# Mutating a minibinder against a DUF302 domain-containing protein

Target, a DUF302 domain-containing protein: MTPSIDETLRAGLDRRQLGVAAAAVLIVASHPAAAQEVGLVTHPSAHPVRVTLDRFAAAVREANWVVFTEIDHAAAAEAVGMTLRPRIVVFFGNPRAGTGAMASNPTLALDLPMRVLVWQDDAGQTQVTRSTGEDIATRVFARHGIAMPPEARQATDAFLDTLVRKAAG

Starting minibinder: MTNEELIEEVVEAGKGFDPFTMQLVLHGYVSQNPDADLEEVEEFFEEAKERLEEAEPPEAMMKVLDGFAEEYAEKTVERAARQ

A model of the two together, with the target as the first chain:
Amino acid sequence: MTPSIDETLRAGLDRRQLGVAAAAVLIVASHPAAAQEVGLVTHPSAHPVRVTLDRFAAAVREANWVVFTEIDHAAAAEAVGMTLRPRIVVFFGNPRAGTGAMASNPTLALDLPMRVLVWQDDAGQTQVTRSTGEDIATRVFARHGIAMPPEARQATDAFLDTLVRKAAG
Amino acid sequence: MTNEELIEEVVEAGKGFDPFTMQLVLHGYVSQNPDADLEEVEEFFEEAKERLEEAEPPEAMMKVLDGFAEEYAEKTVERAARQ
Repeated sequence: MTPSIDETLRAGLDRRQLGVAAAAVLIVASHPAAAQEVGLVTHPSAHPVRVTLDRFAAAVREANWVVFTEIDHAAAAEAVGMTLRPRIVVFFGNPRAGTGAMASNPTLALDLPMRVLVWQDDAGQTQVTRSTGEDIATRVFARHGIAMPPEARQATDAFLDTLVRKAAG
Repeated sequence: MTNEELIEEVVEAGKGFDPFTMQLVLHGYVSQNPDADLEEVEEFFEEAKERLEEAEPPEAMMKVLDGFAEEYAEKTVERAARQ
């Protein structure tokens, strides 16, 4: 007589799945709940928006990259008589690396330099949103006919994560 | 840029743990050498790997460069098959 499905699960799979689920719950509990948007990762910052931006710019410069400009959507909204909580896009990159690539593939200029968003949510919490390495592989490179190997996607994801975490504290 | 200059940029990106720069530099090589055959591509990447390894880079950057070498070797073979 075959044991019931419940007994089979409890005797073998349930104990292993409970251990995996407990570890997975701990991992999920320490991971931002909204981080799994398509192609985007959001990290809360321990600092106000301007401090977060200044810290991000410092991290970029430590990597020998350049901050090109900020686009302040809240300031633009105010100029037309509207109100928006802080949404500031930082444009940053490495002209030494980017110039040759854009000379070879001019349409890359549409998607370079990189950008990061520093914003304030409805609770007043500062948030930092970046692309994943997978998003960069598709949105920045693949649509211009440029392949990005998995190792480069993973390493680029880690690079951006480092910059954002330095900013966010 | 010459191949020597491109390799120098690859090494600096690897020492600096900068895979995004490495991607862009290697794309520049491939774009500037559209008619390179598999032997030429392999020689370029073998030289780049040797030079980067001598600079004692983070291990992850050797894996990144290996991934590019495999990708572009595959594309070179695909390109030749279309001709």

All structures and outcomes here come from computation, and none was measured in an experiment.

## Helices 2 and 4 and the loop before helix 2

Would the binder mutation G67->D make binding worse or better? Prediction: worse. In helix 4, G67 only grazes the target's P149 and E151, and with aspartate the binder cannot be placed reliably. Added bulk or a negative charge beside E151 may be responsible. The starting design remains the parent, the design each candidate is made from and compared with.

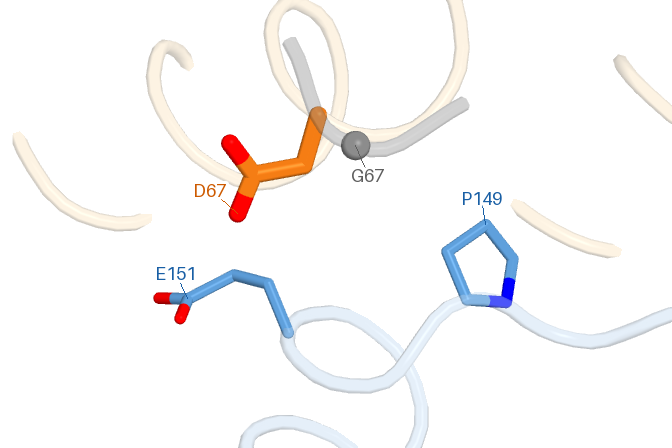
G67->D near target P149 and E151, with the old residue in gray, the new in orange and the target's in blue. Here and below, any dashes link polar atoms that lie close in one sampled model; some don't hold up in repeat predictions, and the text doesn't count them.

Does F20->V weaken binding? Prediction: no, binding is far stronger. In helix 2, phenylalanine lies against the target's W65, L112, M114 and F141. Valine keeps W65 and M114 and adds T156, while binder F17 now reaches target A155 and A158, and binder Q23 reaches target I146. A smaller hydrophobic residue may let its neighbours settle closer. This candidate becomes the parent.

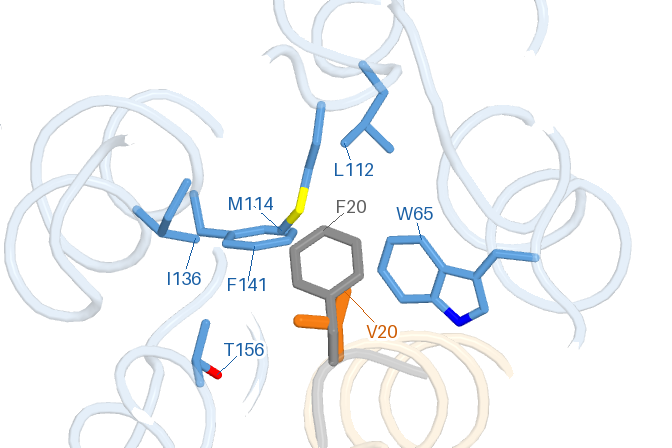
F20->V among target W65, L112, M114, F141 and T156.

Would K63->R improve the binder? Prediction: probably not; it looks unchanged. Lysine and arginine both merely skim target E151 from helix 4, and both are positively charged, so the target sees little difference. K63 stays.

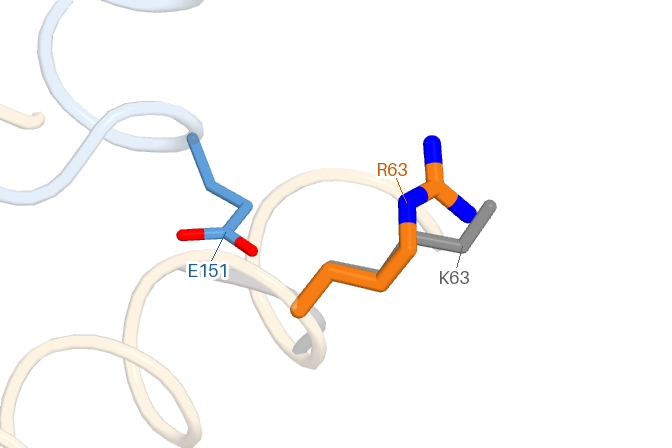
K63->R beside target E151.

Is L24->I affinity-enhancing, affinity-reducing or neutral? Prediction: strongly affinity-reducing. Either side chain meets the target's A97, A101 and F141 from helix 2. However, binder H27 loses its packing against target A101 and N105, and binder F17 leaves target A155. Isoleucine branches nearer the backbone, which may shift how the helix sits. The parent keeps L24.

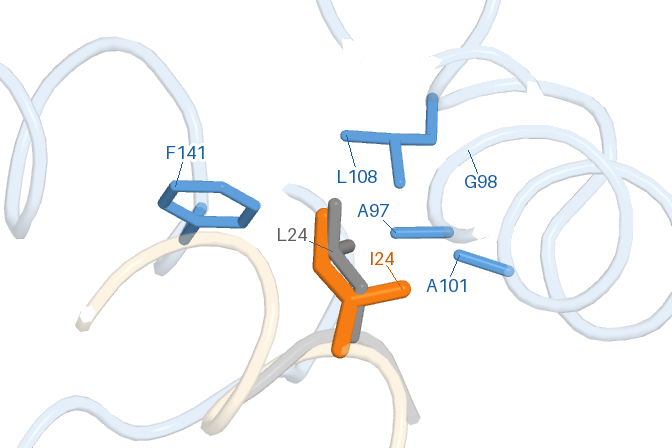
L24->I with target A97, A101 and F141.

What's the verdict on D18->Y? Prediction: unfavourable, with far weaker binding. In the loop before helix 2, D18 rests against target W65 and hydrogen-bonds to it. The tyrosine candidate has no dependable bound structure, so we can only infer that a large ring cannot stand in for the short carboxylate. D18 is retained.

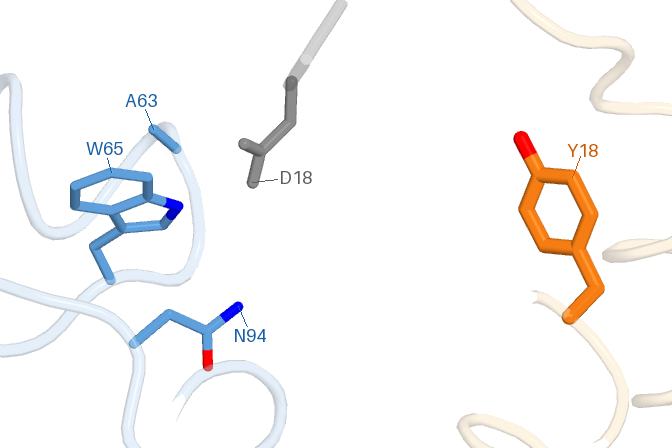
D18->Y laid onto the parent's pose, near target A63, W65 and N94.

## Around the target's loop from I146 to P149

Would E71->Q leave the binder worse or better at binding? Prediction: neither. Glutamate in helix 4 touches target A147, and glutamine adds a hydrogen bond to that residue's backbone. Such a bond may do little more than replace one with water. The mutation is not carried forward.

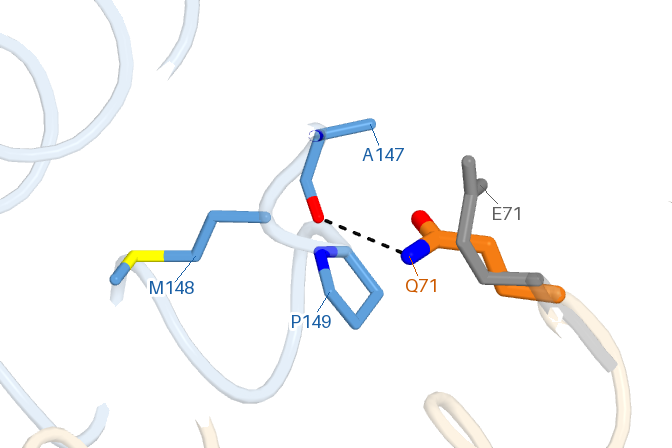
E71->Q alongside target A147, M148 and P149.

Does Q23->Y make a weaker binder? Prediction: yes, far weaker. From helix 2, glutamine contacts target I146 and M148 and hydrogen-bonds to the backbone of A147. Tyrosine spreads along the target from I146 to P149, bonding to the backbones of A147 and M148. Yet binder F17, P19 and V25 lose target A155, T156 and A97, respectively. The ring may gain its local contacts by levering other parts of the binder away. The parent stands.

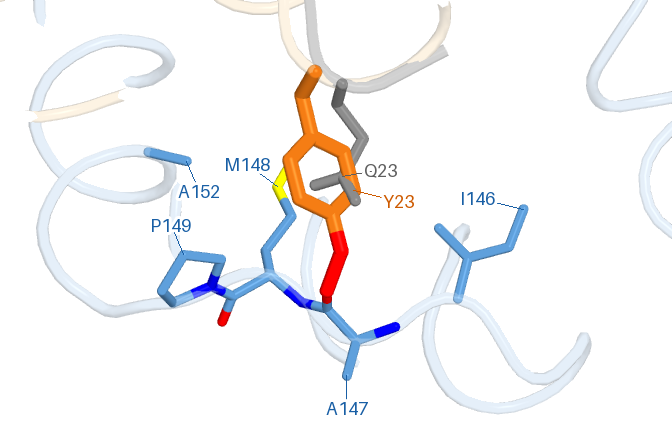
Q23->Y with target I146, A147, M148 and P149.

Would E71->M make the binder better? Prediction: probably, yes. Where glutamate meets only target A147, methionine also reaches P149. A flexible nonpolar chain plausibly suits these nonpolar residues, enough to outweigh binder F17, L24 and V25 losing touch with target A155, A101 and A97, respectively. M71 joins V20 in the parent.

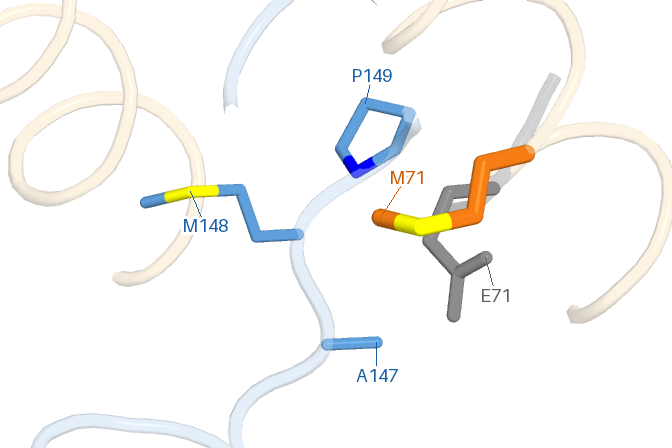
E71->M beside target A147, M148 and P149.

How should we categorise the effect of H27->L on affinity? Prediction: neutral. Histidine in helix 2 sits against target A101 and I146 and hydrogen-bonds to N105. Leucine preserves the packing without the bond, and binder L24 regains target A101. Hydrophobic contact may make up for the missing polar one. H27 stays.

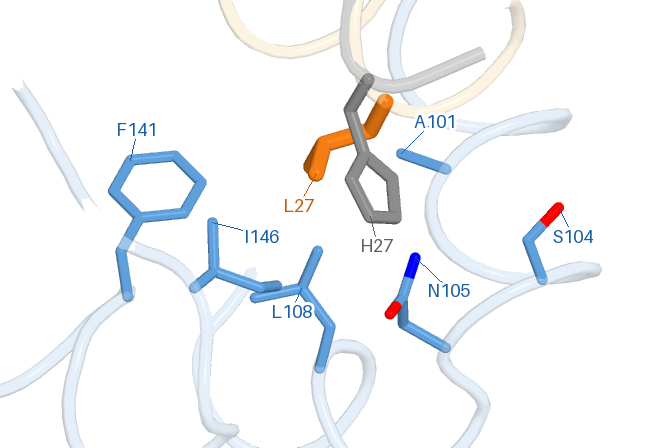
H27->L among target A101, S104, N105 and I146.

## The patch around target W65 and F141

What's the verdict on D18->F? Prediction: unfavourable, with much weaker binding. Phenylalanine's side chain cannot form the hydrogen bond that aspartate makes to target W65, and no trustworthy pose emerges. Taken with tyrosine, this suggests a need for the bond, for a small residue, or for both. The parent is unchanged.

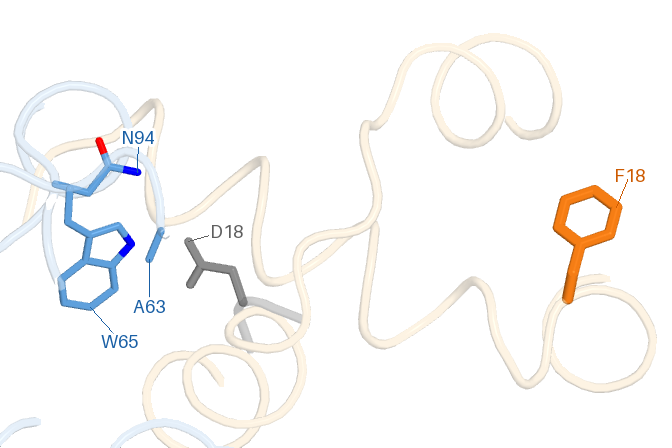
D18->F laid onto the parent's pose, near target A63, W65 and N94.

Hypothetically, would Q23->M worsen binding or improve it? Prediction: improve it. In this parent, glutamine contacts target F141 and M148 and bonds to the backbone of A147. Methionine gives up the bond, keeps the packing and adds target I146. Meanwhile, target F141 gains binder V20 and loses binder L24. A pliable hydrophobic chain seems to fit this nonpolar cluster better than an amide or tyrosine's rigid ring. M23 is carried forward.

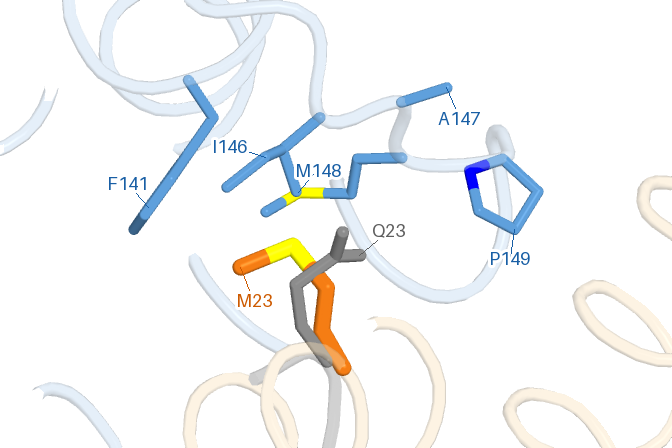
Q23->M with target F141, I146, A147 and M148.

Does V20->A weaken the binder's hold? Prediction: yes, it is weaker. Valine touches target W65, M114, F141 and T156, whereas alanine reaches only W65, although binder H27 gains packing against target N105. So smaller is not always better here: alanine seems to underfill a space that phenylalanine overfills. V20 remains.

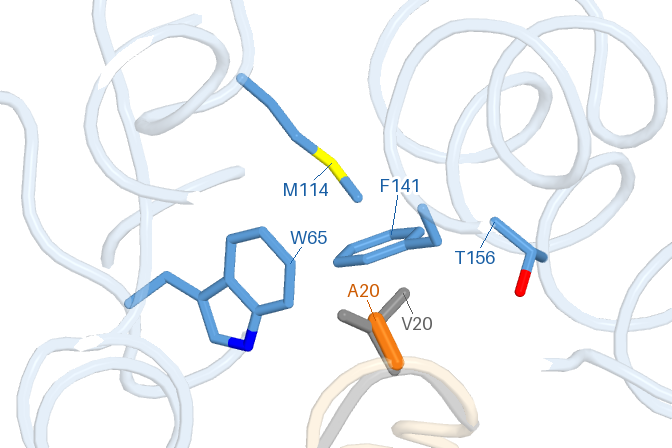
V20->A among target W65, M114, F141 and T156.

## The edges of the interface

Would K75->E give a better binder? Prediction: probably not; it looks about the same. Lysine in helix 4 just brushes target A147, and glutamate makes no lasting contact. The position is probably too peripheral for this charge reversal to matter. K75 is kept.

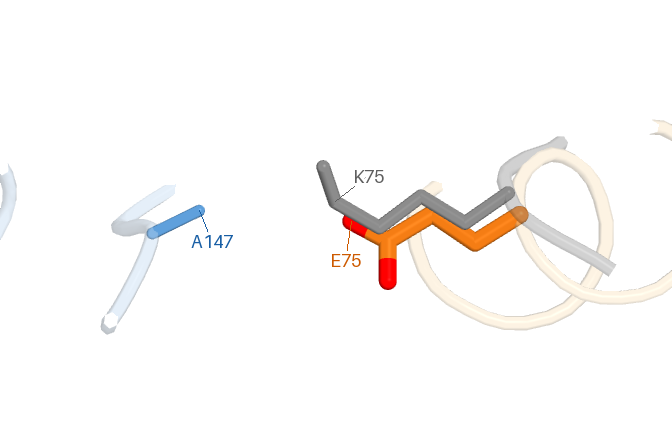
K75->E near target A147.

Does M71->L enhance affinity, reduce it or leave it alone? Prediction: it is affinity-neutral. Leucine holds on to target A147 but loses P149, while binder K63 comes to rest against target E151. Nonpolar character may therefore matter more at position 71 than reaching P149. The parent keeps methionine.

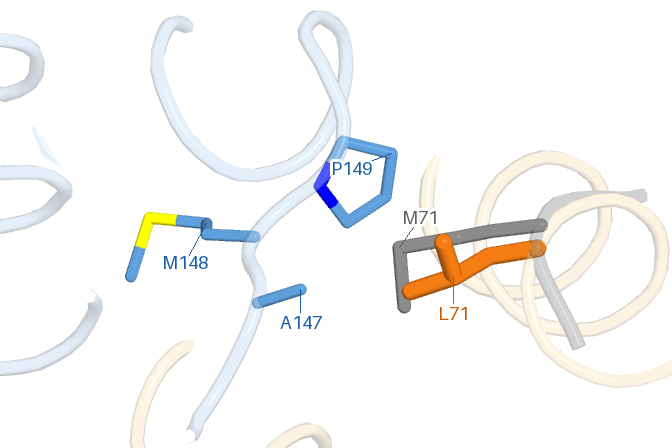
M71->L alongside target A147, M148 and P149.

What's the verdict on H27->T? Prediction: unfavourable, with weaker binding. Histidine now contacts target A101 and I146 and hydrogen-bonds to S104 and N105. Threonine retains only I146. Binder L24 picks up target A101, but binder V20 loses target F141. Unlike leucine, threonine appears too short to offset the lost bonding with packing. H27 is retained.

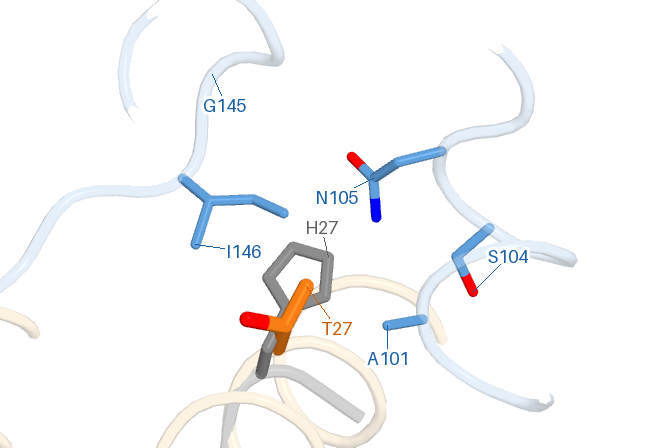
H27->T among target A101, S104, N105 and I146.

Would F17->V make binding worse or better? Prediction: neither. The loop phenylalanine leans on target A158 and F159, while valine scarcely reaches F159, and binder V20 loses target F141. The contacts do not explain why these losses cost so little. F17 stays.

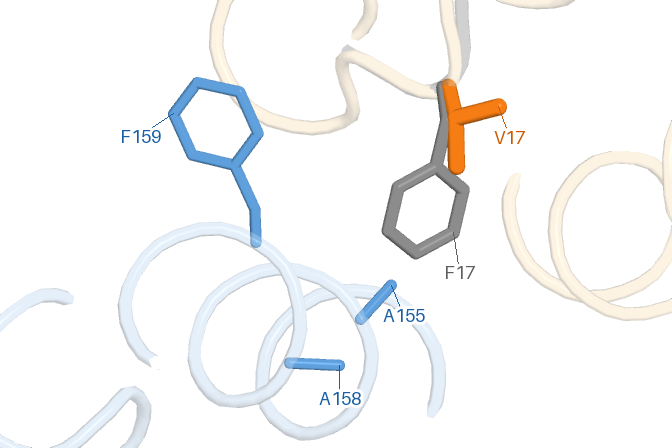
F17->V beside target A155, A158 and F159.

## The whole interface

The best design overall carries F20->V, Q23->M and E71->M. It is predicted to bind far better than the start, and its interface is modelled with confidence.

Final sequence: MTNEELIEEVVEAGKGFDPVTMMLVLHGYVSQNPDADLEEVEEFFEEAKERLEEAEPPEAMMKVLDGFAEMYAEKTVERAARQ

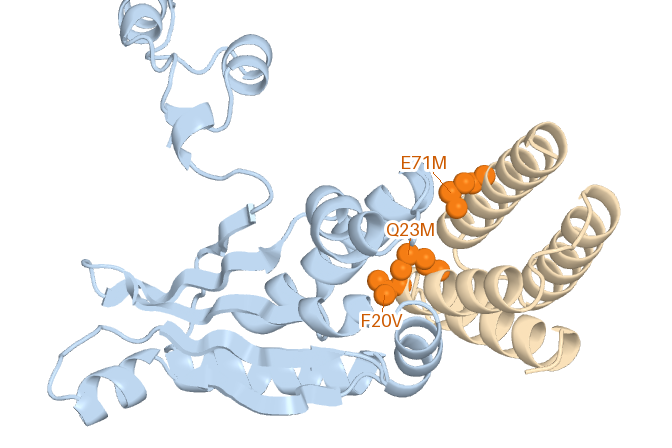
The final complex, with the target pale blue, the binder pale orange and the side chains from F20->V, Q23->M and E71->M as orange spheres.

What does this target want from a binder? The predictions favour hydrophobic side chains of well-matched size and shape. On binder helix 2, that means valine at 20 against target W65 and M114, methionine at 23 against target F141, I146 and M148, and leucine at 24 against target A97. Position 27 does best with enough reach for target A101 and I146, which histidine and leucine both have. On helix 4, methionine or leucine at 71 suits target A147.

Among the polar contacts, the predictions favour keeping binder D18 bonded to target W65. Binder T21 also bonds to target N94, and binder P19, V64 and F68 supply packing, though no candidate tests these positions. The mutations tried at binder positions 17, 63 and 75 make little difference.

The predictions argue against aromatic rings at binder positions 18, 20 and 23, alanine at 20, isoleucine at 24, threonine at 27 and aspartate at 67. They also suggest weighing any new hydrogen bond against what happens to the fit of the whole binder.